# Reshaping a nanobody against a KTSC domain-containing protein

The surface covered by this nanobody lies near the N-terminus of a KTSC domain-containing protein from Planococcaceae. It spans a helix bearing acidic and hydrophobic side chains, the following loop and the start of a strand.

Target sequence: MKLEHIKEILQTVSFYNTVDITQTFSKEDTDHIIVKSVKNTGVLQMTFIQTGQVVFYQSIDQAAEAVEGNLNSSTLM

Starting nanobody: QVQLQESGGGLVQPGGSLRLSCAASGLSGRILAMSWYRQAPGKERELVATTIFVTNGTQYADSVKGRFTISRDNAKNTVSLQMNSLKPEDTAVYYCNLFSYLYGIYSPYWGQGTQVTVSS

All structures and binding outcomes here come from computation, not experiment. Numbering is sequential along each chain rather than by an antibody scheme. Residues mentioned with numbers below 30 are the target's, and the rest are the nanobody's. Each design modifies the baseline, meaning the best design so far.

## 1. I52L, T55S and G57S

In CDR2, I52 rests on the target's T12 and I21, T55 meets I9 and Q23, and G57 has no steady partner. Are these substitutions a good idea for binding?

A good idea: predicted affinity rises, and this becomes the baseline. L52 keeps both contacts, while S57 gains no lasting one. S55 gives up its packing for a hydrogen bond to Q23, which may suit that polar amide, though no single substitution can take the credit.

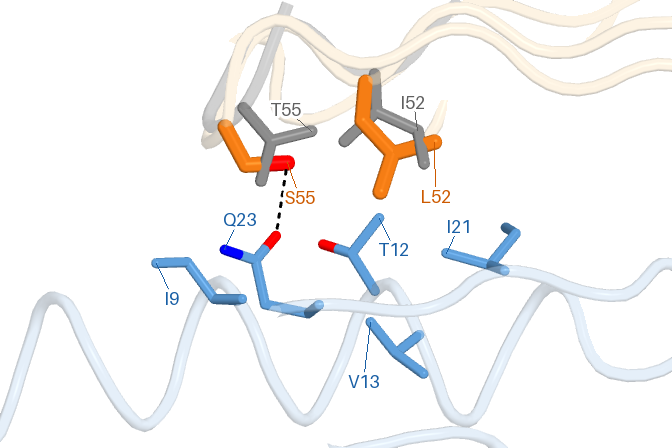
I52L and T55S near I9, T12, I21 and Q23, with old side chains gray, new ones orange and target residues blue. The close-ups each come from a single predicted structure, whose polar contacts are dashed; some don't hold up in repeat predictions, and the text doesn't count them.

## 2. L32T, V54T and Y106L

L32 in CDR1 lies against the target's E8, V54 covers E8, I9 and T12, and Y106 in CDR3 touches E8 and Q11. Is this trio favourable or unfavourable?

Strongly unfavourable in the prediction, which finds no reliable bound arrangement. Two polar replacements and a lost ring could together weaken the nonpolar cover over the helix.

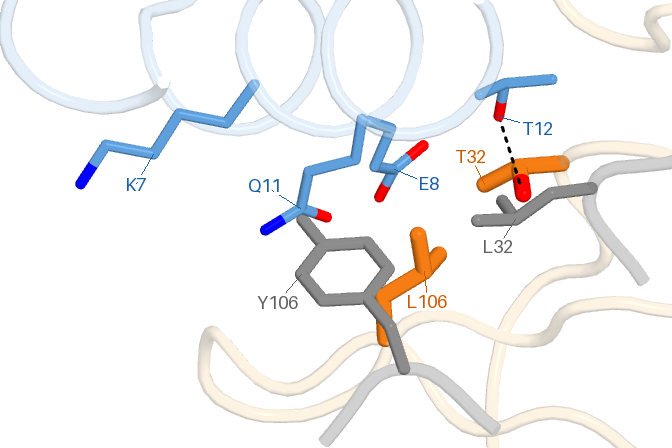
Y106L and L32T beside target K7, E8, Q11 and T12.

## 3. L32H

L32 packs against the target's E8. Is histidine good or bad here?

Bad: predicted binding falls sharply, and the nanobody's placement becomes uncertain. A rigid, polar ring probably fits this spot less well than leucine does.

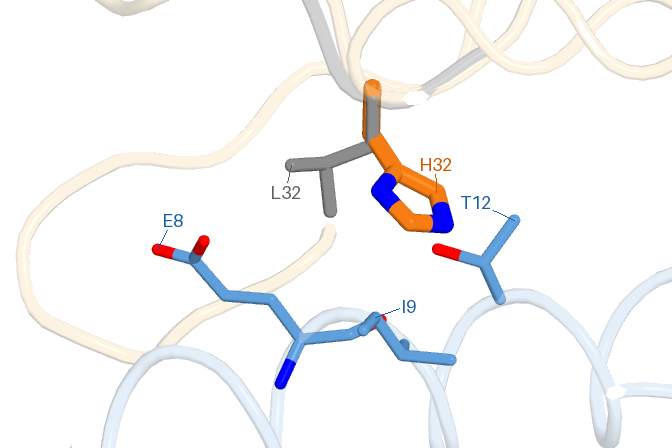
L32H overlaid on the baseline pose, near target E8, I9 and T12.

## 4. S35P, L98F and Y101W

S35 packs against the target's Y16 and hydrogen bonds to it, L98 only grazes Y16, and Y101 hydrogen bonds to E4. How does this variant compare with the baseline?

It is predicted to bind far more weakly, with no dependable pose. Proline removes the hydroxyl that engages Y16 and may distort the nanobody's strand, although the two bulkier substitutions could also contribute.

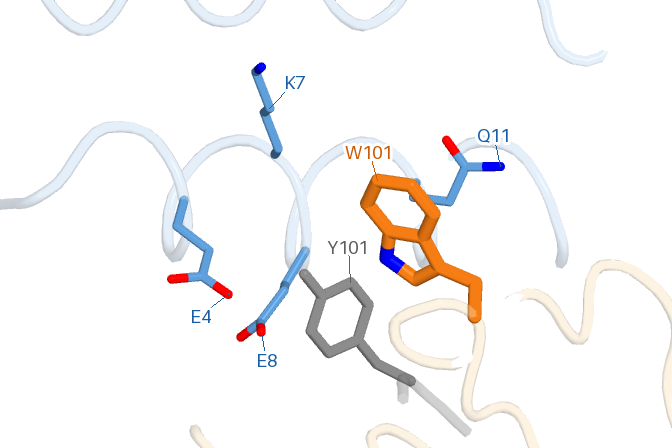
Y101W overlaid on the baseline pose, near target E4, K7, E8 and Q11.

## 5. R30L, S35R and V54L

R30 forms salt bridges with the target's E4 and E8, S35 holds Y16, and V54 sits on E8, I9 and T12. Good idea or bad idea?

A bad idea: computed binding drops steeply, and no convincing complex emerges. Leucine cannot pair with the glutamates, and arginine may be too long for the space beside Y16. The effect of V54L cannot be separated out.

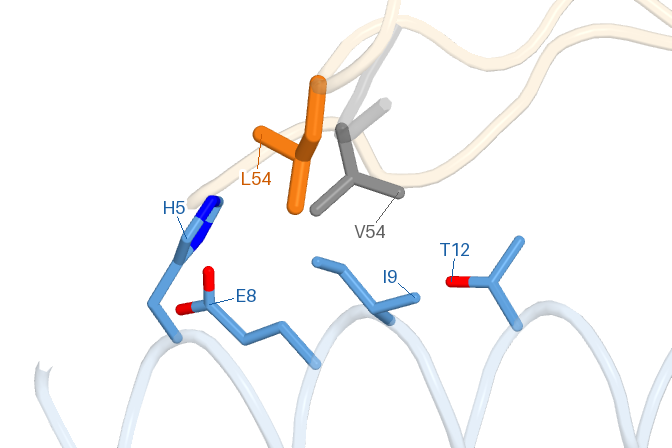
V54L overlaid on the baseline pose, near target H5, E8, I9 and T12.

## 6. L32N, T50V and Q59R

L32 touches the target's E8, T50 brushes Y16, V19 and I21, and Q59 leans on I21. Are these substitutions favourable?

They are predicted to be unfavourable. Yet N32 hydrogen bonds to E8 and T12, V50 packs against Y16, and R59 keeps I21 while bonding to the T22 backbone. These contacts do not explain the decline, though polar groups must shed water to bond, which can cancel the gain.

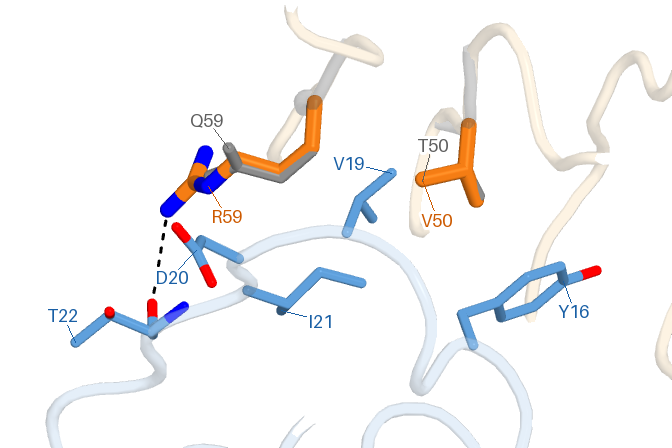
Q59R and T50V beside target Y16, V19, D20, I21 and T22.

## 7. R30K, T50A and F99L

R30 pairs with the target's E4 and E8, T50 skims Y16, V19 and I21, and F99 in CDR3 nestles among Q11, T12, F15 and Y16. Good or bad for binding?

Very bad, according to the model, which cannot settle on a pose. Lysine keeps the positive charge, so losing the well-surrounded ring at 99 is a plausible cause, but it is one of three changes.

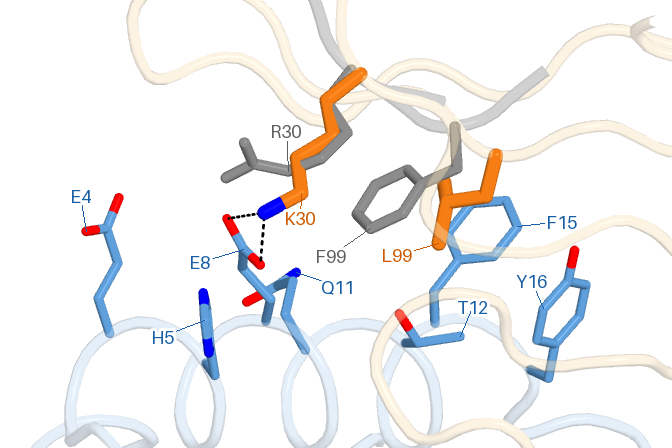
F99L and R30K with target E4, E8, Q11, T12, F15 and Y16.

## 8. T50S, Y101N and P108I

T50 makes only glancing contacts, Y101 bonds to the target's E4, and P108 rests on F15. How does the variant bind relative to the baseline?

More weakly, by prediction, and its pose is uncertain. Replacing proline may loosen CDR3 and its contact with F15, but the other substitutions cannot be ruled out.

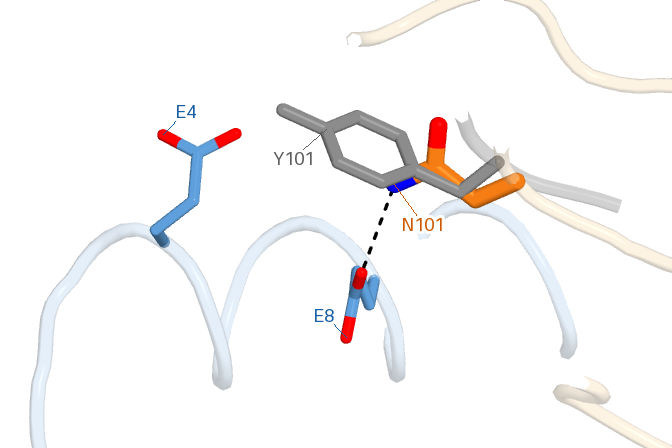
Y101N near target E4 and E8.

## 9. F99L

F99 contacts the target's Q11, T12, F15 and Y16. Is leucine, with no other change, a good idea?

No: predicted affinity falls a long way, with no trustworthy placement. This substitution alone could account for design 7. Hydrophobicity seems insufficient here, perhaps because a broad, flat ring fits better beside F15 and Y16.

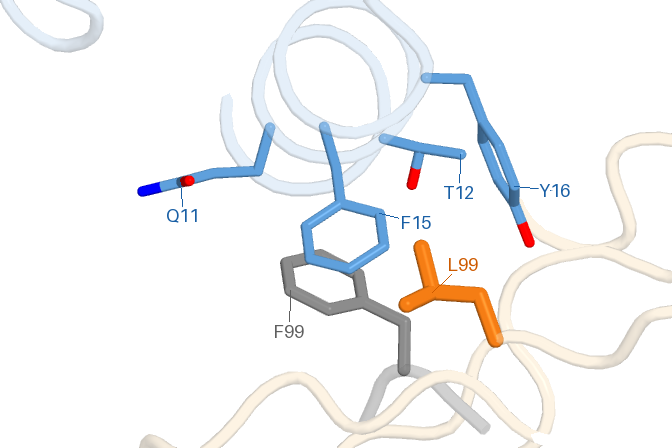
F99L among target Q11, T12, F15 and Y16.

## 10. S35Y

S35 both touches and hydrogen bonds to the target's Y16. Is tyrosine favourable or unfavourable?

Highly unfavourable in the model, leaving no well-defined complex. Tyrosine retains a hydroxyl but carries it on a large ring, which probably crowds Y16. The same limit on space would fit the earlier result with arginine.

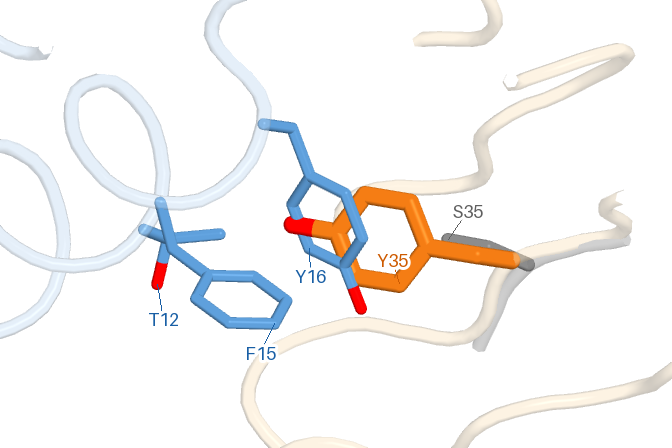
S35Y overlaid on the baseline pose, near target T12, F15 and Y16.

## 11. Y101S

Y101 reaches from CDR3 to hydrogen bond with the target's E4. Is serine good or bad here?

Good: predicted binding improves greatly, making this the baseline. S101 bonds to E8 instead, and Q59 regains a bond to the D20 backbone. A short side chain may let the nanobody settle more comfortably against the helix. Asparagine is also fairly small, but its effect in design 8 is mixed with two other substitutions.

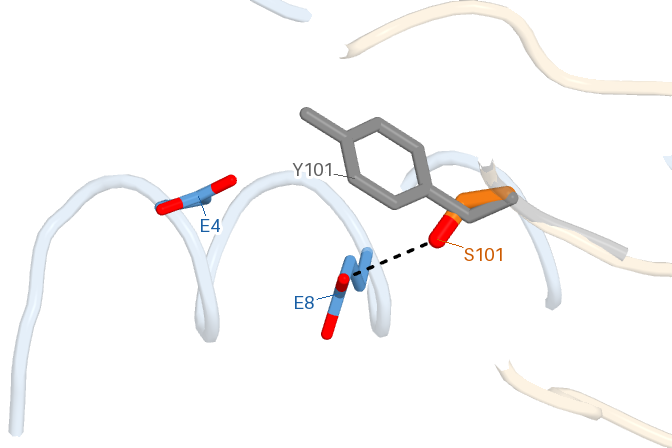
Y101S near target E4 and E8.

## 12. S57T, T58I and F99Y

S57 just reaches the target's I21, T58 has no regular contact, and F99 packs among Q11, T12, F15 and Y16. How does this variant compare?

It is expected to bind more tightly and becomes the baseline. Y99 keeps all four contacts and adds a hydrogen bond to Q11, T57 bonds to Q23, and I58 stays off the target. S55 picks up I9, while S101 loses its E8 bond. Adding hydrogen bonds while preserving the ring's packing likely helps, though the contributions are not isolated.

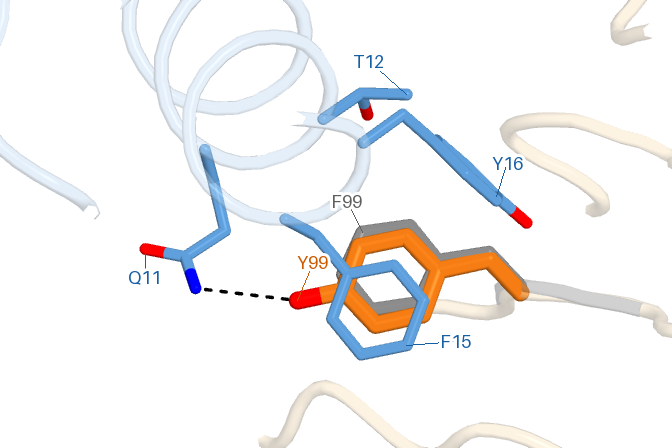
F99Y among target Q11, T12, F15 and Y16.

## 13. A33L, S55Y and Y99F

A33 touches the target's Y16, S55 meets I9 and bonds to Q23, and Y99 bonds to Q11 from its place beside F15 and Y16. Good idea or bad idea?

A bad idea: modelled binding drops. L33 adds T12, and Y55 spreads over M1, I9, Q23 and F25 and bonds to the S26 backbone. However, F99 loses Q11, and both S35 and the framework's Y37 lose Y16. The larger residue at 33 may disturb the fit around Y16, outweighing gains at the edge.

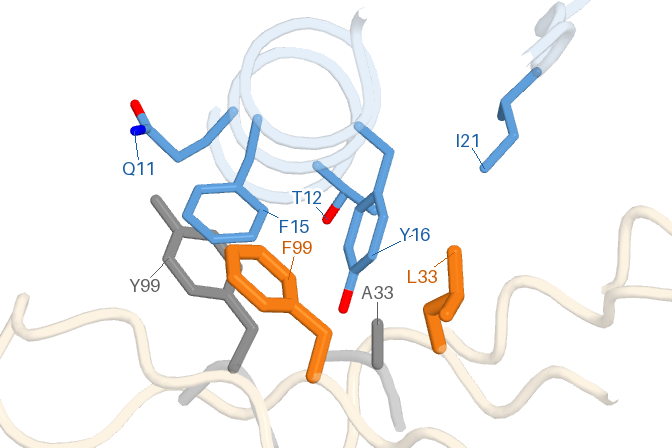
Y99F and A33L with target Q11, T12, F15, Y16 and I21.

## 14. Y99G

Y99 packs against the target's Q11, T12, F15 and Y16 and hydrogen bonds to Q11. Is glycine favourable?

It is predicted to be severely unfavourable, and no credible pose remains. Removing the side chain presumably leaves a gap and makes CDR3 more flexible. As with leucine, the result points to a need for an aromatic ring.

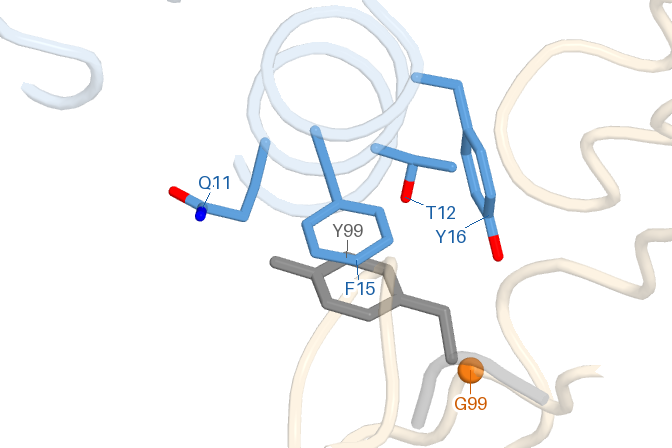
Y99G overlaid on the baseline pose, near target Q11, T12, F15 and Y16.

## 15. L52K, T57R and Y106A

L52 covers the target's T12 and I21, T57 bonds to Q23, and Y106 lies against E8 and Q11. Good or bad?

Bad: computed binding is much weaker, and the pose is unresolved. Lysine brings a charge to a largely nonpolar contact, arginine may overshoot Q23, and alanine strips packing from the helix. Any of these could be responsible.

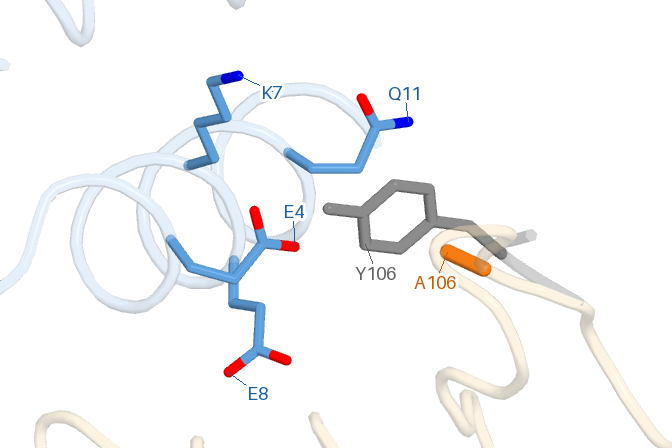
Y106A overlaid on the baseline pose, near target E4, K7, E8 and Q11.

## 16. S35D, S55N and Y106N

S35 bonds to the target's Y16, S55 engages I9 and Q23, and Y106 rests on E8 and Q11. How does this variant bind compared with the baseline?

It is predicted to bind more weakly. D35 keeps the Y16 contacts, N55 keeps Q23 but loses I9, and N106 bonds to Q11 and the E8 backbone. S101 regains its E8 bond, while T57 loses Q23 and Y37 loses Y16. Reduced aromatic packing and the cost of burying an aspartate may outweigh the new bonds.

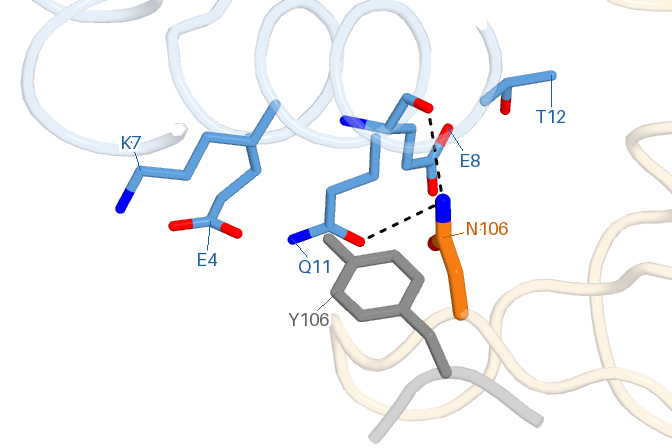
Y106N beside target E4, K7, E8, Q11 and T12.

## What this target wants from a binder

The best overall is design 12, which carries I52L, T55S, G57T, T58I, F99Y and Y101S. It has a confidently modelled interface and is predicted to bind far better than the start.

Final nanobody: QVQLQESGGGLVQPGGSLRLSCAASGLSGRILAMSWYRQAPGKERELVATTLFVSNTIQYADSVKGRFTISRDNAKNTVSLQMNSLKPEDTAVYYCNLYSSLYGIYSPYWGQGTQVTVSS

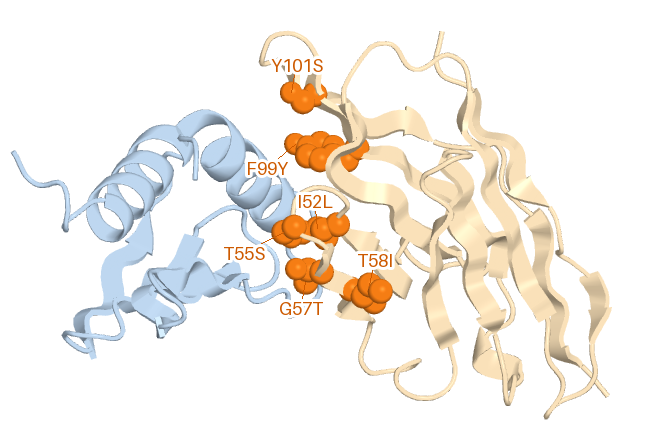
The final complex, with the target pale blue, the nanobody pale orange and side chains that differ from the start as orange spheres.

The predictions favor an aromatic ring at nanobody position 99, with tyrosine able to reach the target's Q11 while packing against T12, F15 and Y16. They also favor a close fit around Y16, where S35 and N97 supply hydrogen bonds and A33, Y37 and L47 supply packing.

Along the helix, single substitutions support leucine over histidine at 32 and serine over tyrosine at 101. The best design also keeps R30 paired with E8, Y106 on E8 and Q11, and P108 on F15, though these are tested only in combinations. In CDR2, it places nonpolar L52 and V54 over I9, T12 and I21, small hydroxyl residues at 55 and 57 beside Q23, and Q59 at the D20 backbone.

The predictions argue against bulk at 35, loss of the ring at 99, and trading established packing for polar contacts, since extra hydrogen bonds do not by themselves ensure a better design.